The binder covers a patch of a bacterial CheW-like domain-containing protein that is formed mainly by β-strands, with a helical segment and loop residues alongside. Valine, isoleucine and leucine side chains give this surface its hydrophobic character, while arginines, acidic residues and exposed backbone groups offer polar partners. All structures and effects on binding described here come from a structure prediction model, so they are presumably sensible estimates, but none has been measured.

Target sequence: MTTPARAQIVTFRLGDDLFAADIYSVERVLRYSAPTPLPNVPAWIEGVIDYHGRVVPVINLRRRFEMPAAPSRDDARILVFNVAGEWIAATVDGVLDVTGLDDAGLVEPPAFFRGIAGEYLRGLVRRADRLVLVLDAARLLSTADRLVLDQSTAEPAAELLAAREEGAGRV

Starting minibinder, 69 residues: RRRLWIQIPREDYDALLDLDGTIPAEVIDDRGTVTTTRIPAAEIRRLLEDPENFPMFNGDHVTINVAVQ

The two are predicted to dock like this:
């Protein structure tokens, strides 16, 4: 079987920690804009955004990983992932680079690493003196989470789209 | 809809307003294929006029995520 010599990853940060995701899974990098909150969802769902006419849920990764709130959102970005044709997004503290990854350098994560459950990680890779935590975007939402989000976004989606039409000229 | 990642040297990005020719670039597509090429500086300037194509910095290079048809 012939594989590419290097997969490509998008690197980003949460605090002082370096993360990455496969480029295949990244649809877009957006500047931060506060998501519309949702009722009756876990606290690590920051809300939803309107992305090209579709309502996309936004995960607060700091909360997902039980990290303290960020001191500033000045460099914050929203990563939009494409997971099997479904768009989901995450708030990160900054997006840094696209770079090659040698799969041979990717090591299996322990059950927990720096307080993050290994189930969210595709693996770990060392870059210079830093470790990069490679996320698997497909593992960020369980099947149960997706069902809750489908139910919780139906009515707010209609409201978000209606508010967008009314508020297009606001301020 | 397809996505591209365009990487150019930081020094060329810093001089972008004054450059007339082409810039060495690596273009990474949504399958992870890397193509080494040269892109007109004017075309990079045009891409950056869209605020959704903002640059991401890493020391010696700059990466721009763009959507194509």
């Amino acid at each position: 079987m012939t594989t590419p010599a290097r997969a490509q990853i998008v690197t980003f940060r949460l605090g002082d920690d370096l993360f990455a995701a496969d480029i295949y899974s990244v649809e877009r990098v957006l500047r931060y804009s506060a998501p519309t909150p949702l009722p009756n969802v876990p606290a690590w769902i920051e809300g939803v955004i309107d992305y090209h006419g579709r309502v996309v849920p936004v995960i607060n990764l700091r909360r997902r990983f039980e990290m303290p709130a960020a001191p500033s959102r000045d460099d914050a970005r929203i990563l939009v992932f494409n997971v099997a044709g479904e768009w989901i997004a995450a708030t990160v503290d900054g997006v840094l680079d696209v770079t090659g990854l040698d799969d041979a350098g990717l090591v299996e994560p322990p059950a927990f690493f720096r307080g993050i459950a290994g189930e969210y990680l595709r693996g770990l890779v060392r870059r210079a003196d830093r470790l990069v935590l490679v996320l698997d975007a497909a593992r960020l939402l369980s099947t149960a989470d997706r069902l809750v989000l489908d139910q919780s976004t139906a009515e707010p989606a209609a409201e978000l789209l209606a508010a967008r039409e009314e508020g297009a000229g606001r301020v | 809809r397809r996505r591209l990642w365009i990487q150019i040297p930081r020094e060329d990005y810093d001089a972008l307003l004054d450059l007339d020719g082409t810039i060495p670039a690596e273009v990474i597509d949504d399958r992870g294929t890397v193509t080494t090429t040269r892109i007109p500086a004017a075309e990079i300037r045009r891409l950056l006029e869209d605020p959704e194509n903002f640059p991401m910095f890493n020391g010696d290079h700059v990466t721009i995520n763009v959507a194509v048809q």

In the starting design, binder Trp5 sits among target Val10, Ile23, Val26, Val29 and Val98. Binder Gln7, Asn58 and His61 hydrogen-bond to target Asp97, while the binder loop spanning residues 51 to 54 runs along target residues 28 to 31. Each mutant is made from, and compared with, the baseline, meaning the best design so far.

## Mutant 1: Glu52Asp

Glu52Asp is predicted to be tolerated, and the baseline stays as it is. Either residue at this loop position hydrogen-bonds to target Arg28 through its own backbone, which probably explains why shortening the side chain while keeping its charge matters little.

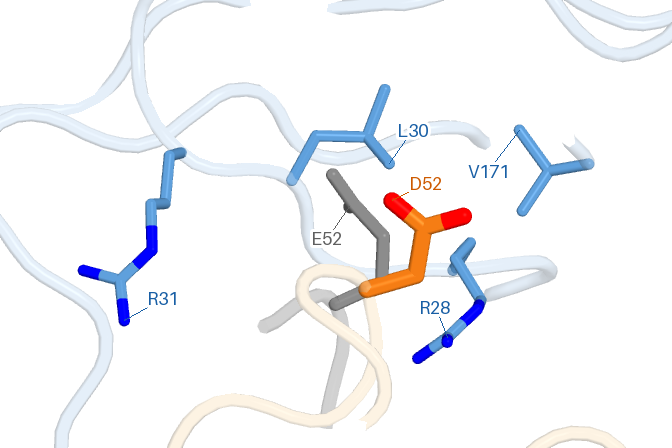
Glu52Asp near target Arg28, Leu30 and Arg31, with the old side chain in gray, the new one in orange and target residues in blue. The close-ups each come from a single predicted structure, whose polar contacts are dashed; only those that persist from model to model count as bonds in the text.

## Mutant 2: Asn53His/Met56Arg

Asn53His/Met56Arg is predicted to be damaging and is not kept. In the baseline, loop residue Asn53 hydrogen-bonds to target Arg28, and Met56 on strand 4 rests against target Val29 and Val95. The mutant cannot be placed reliably on the target. A charged arginine would plausibly suit the two valines poorly, but neither change is tested alone.

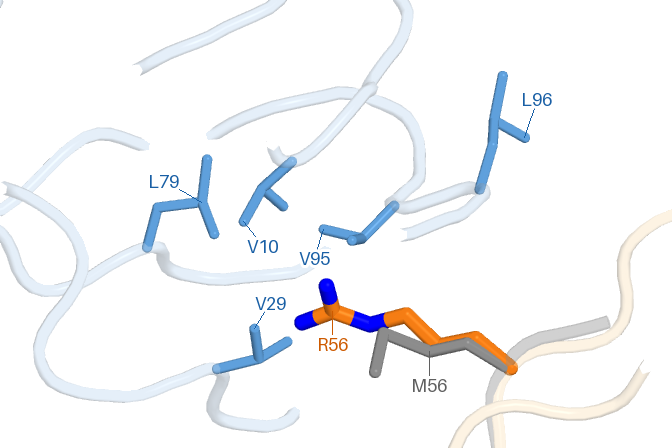
Met56Arg, overlaid on the earlier design's pose, near target Val29, Val95 and Leu96.

## Mutant 3: Ile28Phe

The single change Ile28Phe is also predicted to be damaging, so isoleucine stays. This strand 2 residue lies against target Gln8 and Val98. The aromatic ring may be too bulky for that space, although the mutant's binding geometry is too uncertain to confirm this.

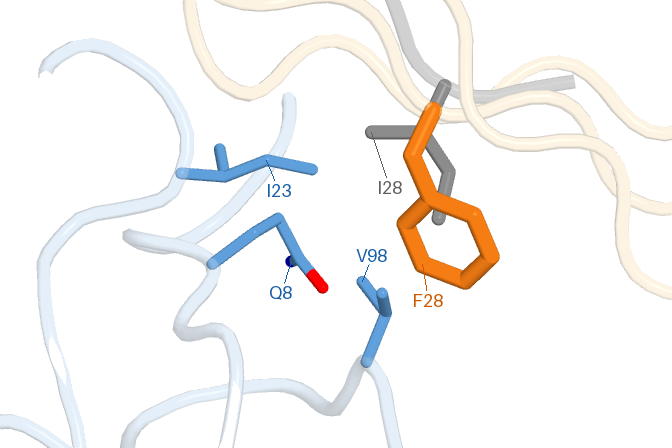
Ile28Phe with target Gln8, Ile23 and Val98.

## Mutant 4: Pro51Leu/Phe57Lys

Pro51Leu/Phe57Lys is predicted to be neutral and is not carried forward. The backbone hydrogen bond from loop residue Pro51 to target Arg31 gives way to a glancing contact, and position 57 on strand 4 loses its slight contact with target Leu96. The binder's own Arg31 also stops packing against target Tyr24. These contacts appear dispensable in this setting.

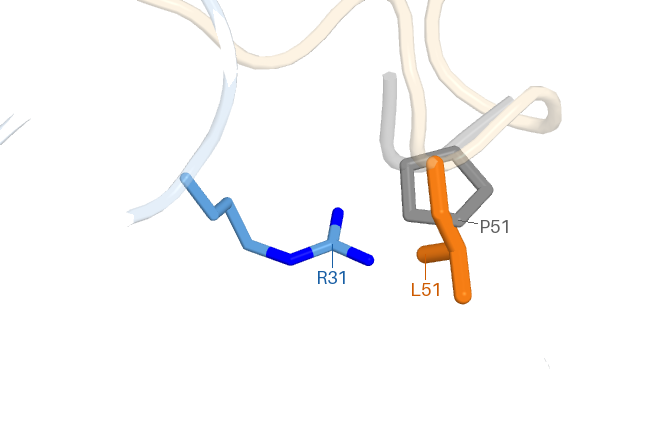
Pro51Leu beside target Arg31.

## Mutant 5: Arg3His/Phe54Gln

Arg3His/Phe54Gln is predicted to be strongly advantageous and becomes the baseline. On strand 1, Arg3 merely leans on target Glu27, whereas His3 hydrogen-bonds to the Glu27 backbone and both bonds to and packs against target Arg28. In the loop, Phe54 touches target Val29, Leu30, Arg31 and Arg77, of which Gln54 keeps only Arg31.

Elsewhere, the backbone of binder Pro55 gains a hydrogen bond to target Arg77, binder Asn58 gains contact with target Leu96, and binder Gln7 loses its bond to target Asp97. Trading a cation and an aromatic ring for polar groups may suit this arginine-rich area, though the share of each change is unknown.

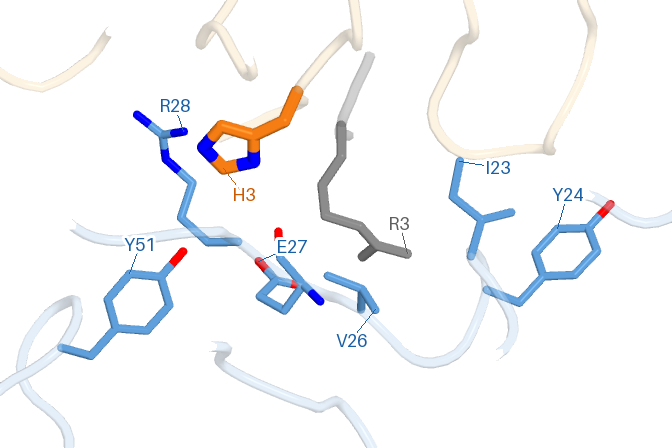
Arg3His with nearby target residues, including Val26, Glu27 and Arg28.

## Mutant 6: Trp5Tyr/Gln7Ile

For Trp5Tyr/Gln7Ile, the predicted effect is severely damaging, and the baseline stands. Both positions lie on strand 1, where Trp5 fills the target's hydrophobic patch and Gln7 touches target Val98 and hydrogen-bonds to its backbone. No dependable complex emerges. Tyrosine offers less nonpolar surface and the isoleucine side chain cannot hydrogen-bond, so either change could contribute.

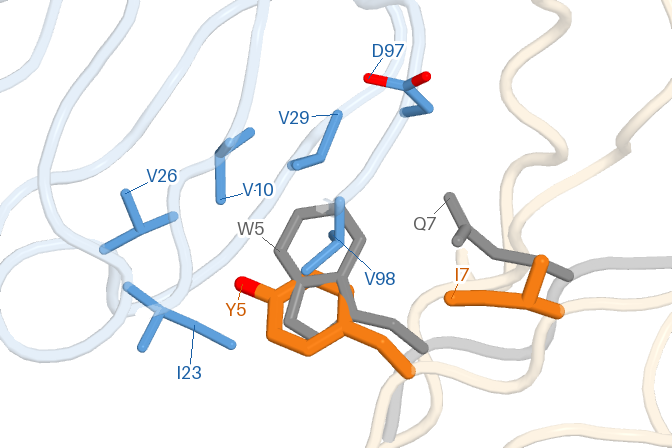
Trp5Tyr/Gln7Ile facing target Val10, Ile23, Val26, Val29, Asp97 and Val98.

## Mutant 7: Asn65Lys

Asn65Lys is predicted to be highly damaging by itself and is dropped. From strand 5, Asn65 hydrogen-bonds to target Arg28 through both backbone and side chain, and it also touches target Val29 and bonds to its backbone. The mutant's position on the target is unresolved. Lysine probably cannot reproduce the short amide's bonding pattern, and it brings positive charge near Arg28.

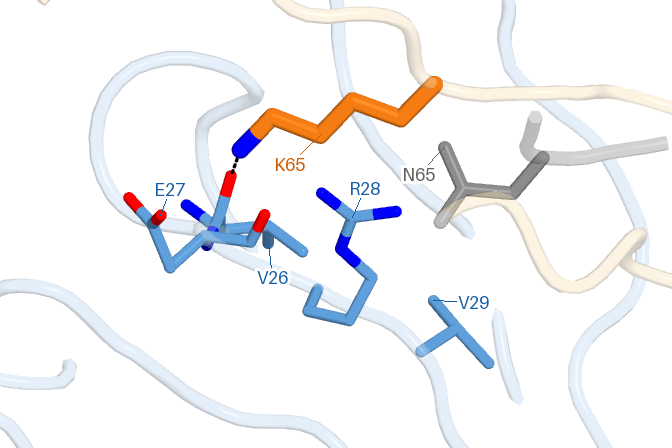
Asn65Lys alongside target Val26, Glu27, Arg28 and Val29.

## Mutant 8: Arg1Thr/Asn65Gly

Arg1Thr/Asn65Gly is likewise discarded, being predicted to be very damaging. The N-terminal Arg1 only grazes target Glu27, whereas glycine at position 65 removes the amide that bonds to target Arg28 and Val29. That loss is the likelier cause, but the changes come together and yield no trustworthy arrangement to inspect.

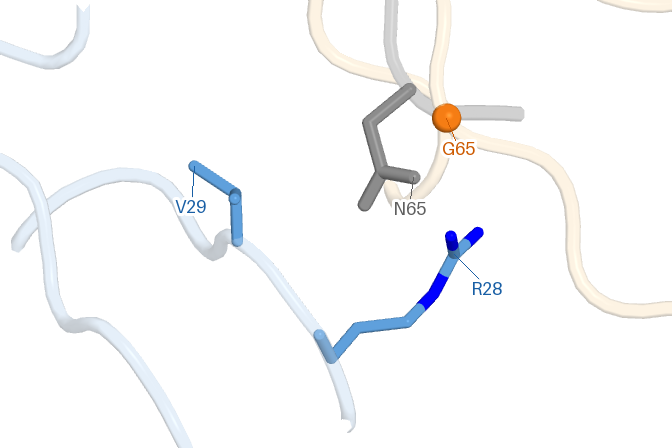
Asn65Gly opposite target Arg28 and Val29.

## Mutant 9: Ile28Met/Arg31Gln

A strongly damaging effect is predicted for Ile28Met/Arg31Gln, and neither change is kept. In the baseline, binder Ile28 rests on target Val98, and the backbone of binder Arg31, in a loop, hydrogen-bonds to target Tyr24. Glutamine could in principle keep that bond, which casts some suspicion on the flexible methionine, but without a reliable model of the complex the cause stays open.

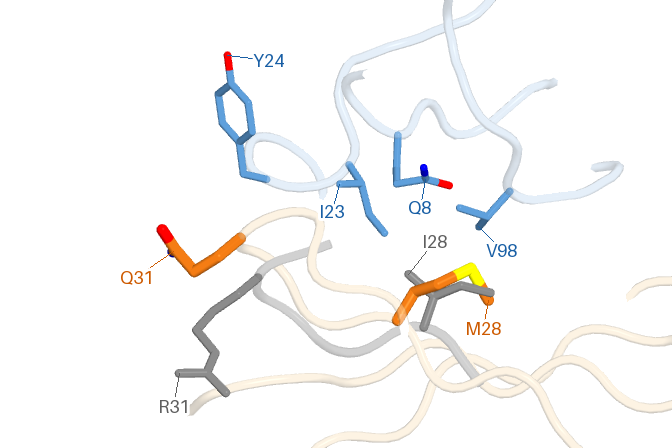
Ile28Met/Arg31Gln with target Gln8, Ile23, Tyr24 and Val98.

## Mutant 10: Met56Arg/Ala67Arg

Met56Arg/Ala67Arg is predicted to be severely damaging and is set aside. Baseline Met56 contacts target Val95, and Ala67 on strand 5 just reaches target Arg28. The mutant has no well-defined binding mode. One new positive charge would face a nonpolar spot and the other an arginine, and both may be unfavorable.

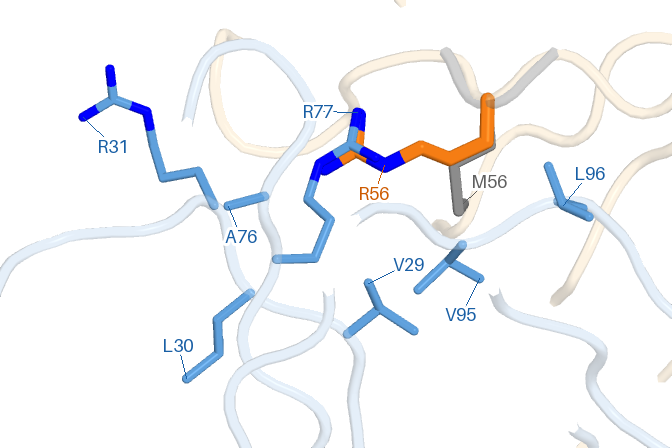
Met56Arg, superimposed on the earlier design's pose, near target Val29, Arg77 and Val95.

## Mutant 11: Phe57Val/Asn58Ala

The strand 4 pair Phe57Val/Asn58Ala is predicted to be damaging, leaving the baseline unchanged. Val57 gives up faint contacts with target Val95 and Leu96. Ala58 still touches Leu96 but loses the packing and hydrogen bond to target Asp97. That loss may account for the decline, which occurs despite a new bond from binder Gln54 to the backbone of target Arg31.

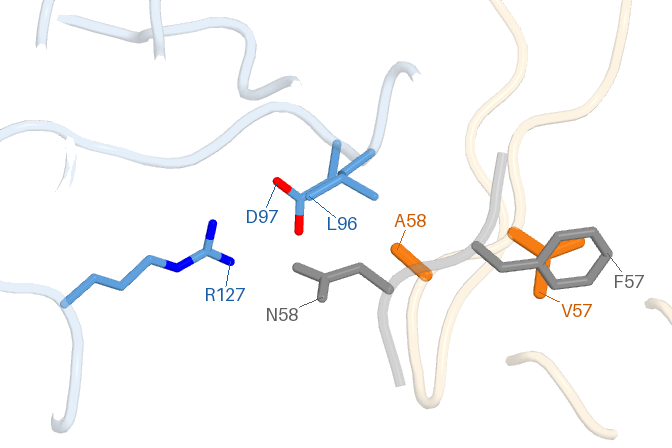
Phe57Val/Asn58Ala near target Leu96, Asp97 and Arg127.

## Mutant 12: Val34Thr/Gln54Phe

Val34Thr/Gln54Phe is predicted to be highly damaging and is not adopted. On strand 3, Thr34 replaces packing against target Gln8 with a hydrogen bond and adds a backbone-to-backbone bond with target Thr3. Phe54 again covers target Val29, Leu30, Arg31 and Arg77. Binder Pro51 regains its backbone bond to target Arg31, while binder Pro55 loses its bond to Arg77.

Together with mutant 5, this suggests that the loop arrangement seen with glutamine is preferable to the wider reach of phenylalanine, although Val34Thr may also be at fault.

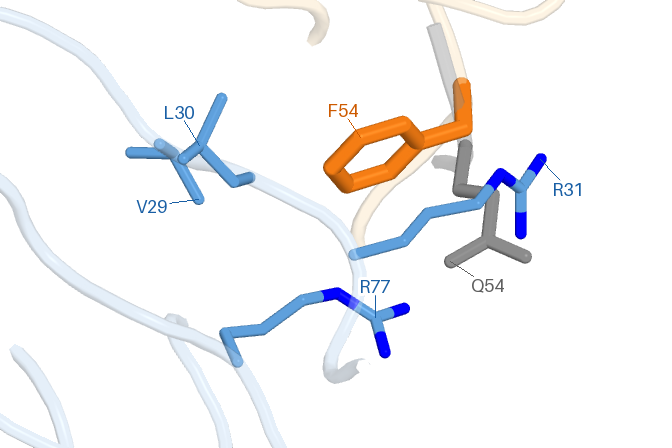
Gln54Phe against target Val29, Leu30, Arg31 and Arg77.

## Mutant 13: Gln7Met/Met56Leu

The prediction for Gln7Met/Met56Leu is strongly damaging, so the baseline holds. Met7 loses the hydrogen bond to the backbone of target Val98 and only skims that residue and Asp97. Leu56 adds target Val29 and Arg77 to its Val95 contact, and binder His3 and Asn65 gain packing against target Glu27 and Arg28, respectively. The lost bond may outweigh these additions, or branched leucine may fit less well than its contacts imply.

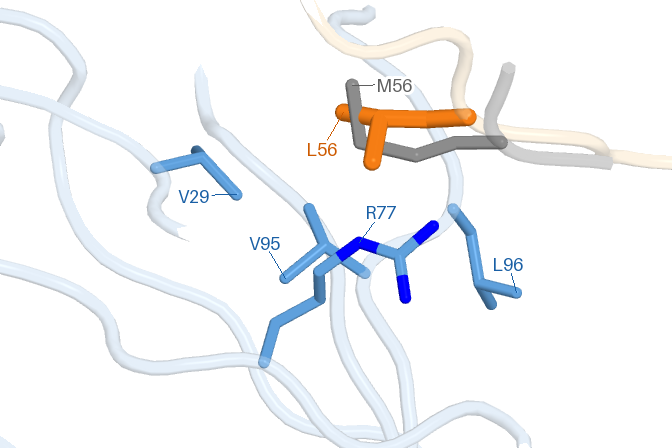
Met56Leu among target Val29, Arg77, Val95 and Leu96.

## Mutant 14: Gln7Asn/Glu52Ser

Gln7Asn/Glu52Ser is predicted to be very damaging and goes no further. Its contacts cannot be assigned with confidence. Baseline Glu52 only brushes target Arg28, Leu30 and Arg31, so one reasonable inference is that asparagine at position 7 is too short to reach the backbone of target Val98. Losing a negative charge near the arginines could also matter.

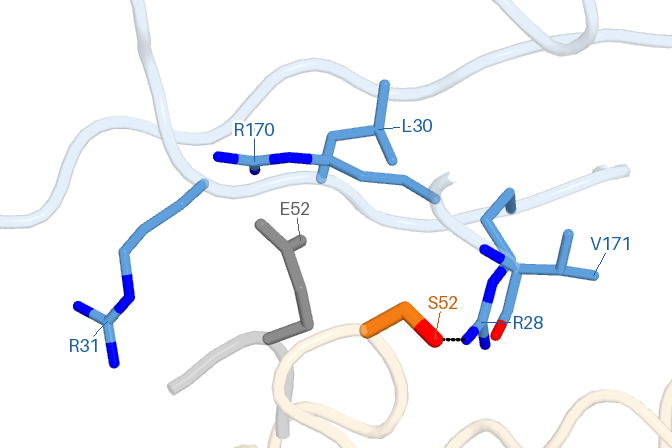
Glu52Ser with nearby target residues, including Arg28, Leu30 and Arg31.

## Mutant 15: His61Lys

His61Lys is predicted to be advantageous and enters the baseline. His61 on strand 5 touches target Asp97 and hydrogen-bonds to it. Lysine keeps the packing, forms a salt bridge with Asp97 and bonds to the backbone of target Val98. The gain belongs to this one change and probably reflects lysine's longer reach and full positive charge.

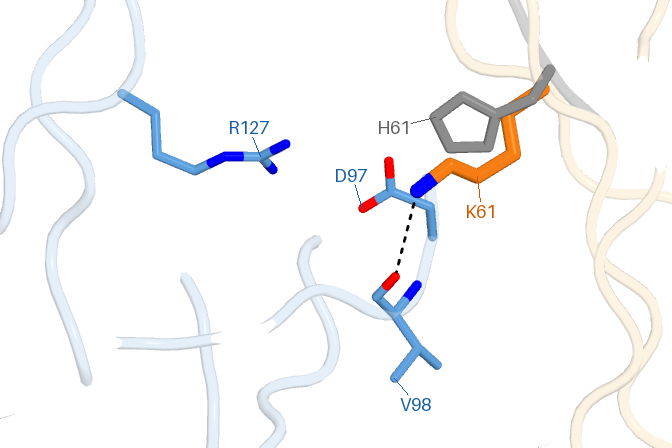
His61Lys with target Asp97, Val98 and Arg127.

## Mutant 16: Asp30Ala/Ala67Glu

An advantageous effect is predicted for Asp30Ala/Ala67Glu, and both changes are carried forward. Loop position 30 makes only marginal contact with target Ile23 and Tyr24, before and after. Ala67 has no consistent partner in the baseline, while Glu67 lightly touches target Arg28 and His52. Binder His3 also gains packing against target Glu27. These light contacts explain little, though adding an acid near Arg28 or removing one near nonpolar residues could help.

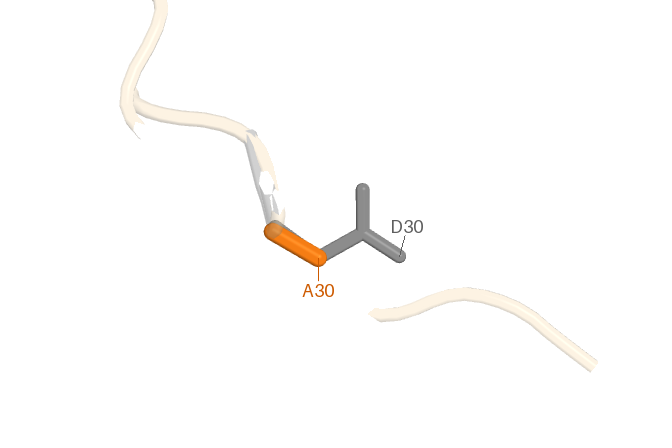
Asp30Ala, with no target residue close enough to be drawn.

## Mutant 17: Trp5Phe

Trp5Phe is predicted to be tolerated without benefit, so the baseline retains tryptophan. Phenylalanine loses contact with target Val26 but keeps Val10, Ile23, Val29 and Val98. A smaller, nonpolar aromatic ring apparently covers enough of the patch.

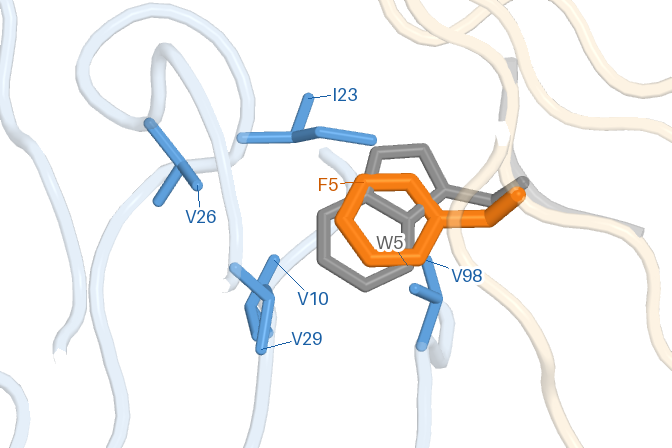
Trp5Phe among target Val10, Ile23, Val26, Val29 and Val98.

## Mutant 18: Trp5Tyr/Glu52Trp

Trp5Tyr/Glu52Trp is predicted to be severely damaging and is rejected. Tyr5 keeps target Val10, Ile23 and Val98 but loses Val26 and Val29. Trp52 lies against target Leu30, giving up the salt bridge that Glu52 makes with target Arg31 in this baseline. Binder Gln54 loses its hold on target Arg77 and binder Lys61 its bond to Val98, though binder Met56 gains contact with Val29. Since phenylalanine is tolerated at position 5, a hydroxyl in a nonpolar site is a plausible cause, as is the broken salt bridge.

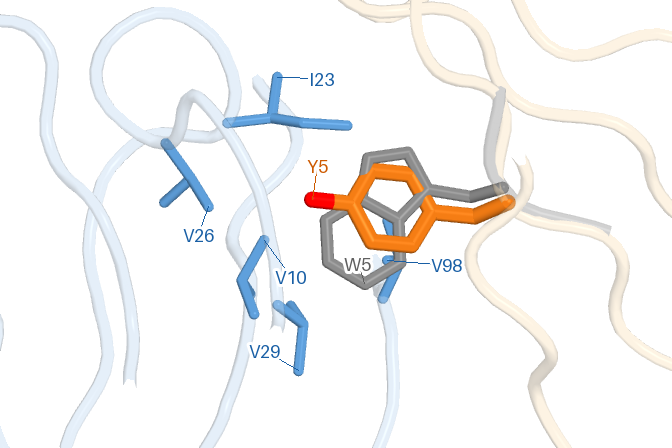
Trp5Tyr among target Val10, Ile23, Val26, Val29 and Val98.

## Final design and target preferences

The best design is mutant 16, which carries Arg3His/Asp30Ala/Phe54Gln/His61Lys/Ala67Glu relative to the start. Together these changes are predicted to be strongly advantageous, and the interface is modelled with confidence.

Final sequence: RRHLWIQIPREDYDALLDLDGTIPAEVIDARGTVTTTRIPAAEIRRLLEDPENQPMFNGDKVTINVEVQ

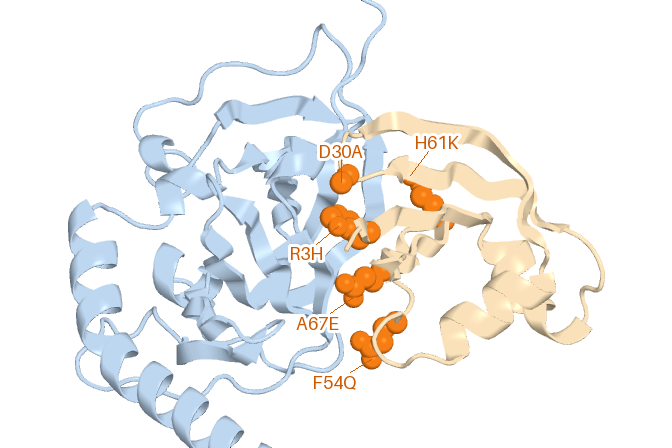
The final complex, with the target in pale blue, the binder in pale orange and side chains that differ from the start as orange spheres.

The predictions favor a hydrophobic center surrounded by well-placed polar groups. At the center, binder position 5 takes tryptophan or phenylalanine, supported by Ile28 against target Ile23 and Val98 and by Met56 against target Val95. Around it, binder His3, Gln7 and Asn65 hydrogen-bond to the target backbone at Glu27, Val98 and Val29, respectively. Target Asp97 is best served by binder Lys61, with Asn58 alongside. The target's arginines appear to prefer polar or acidic neighbors, such as binder Glu52, Gln54 and perhaps Glu67.

The clearest changes to avoid are lysine at position 65 and phenylalanine at 28, each predicted to be damaging alone. Paired changes argue, less directly, against tyrosine at 5, phenylalanine at 54, arginine at 56, and replacing Gln7 or Asn58. Across the series, the predictions favor matching charge and hydrogen-bond reach over simply touching more of the target.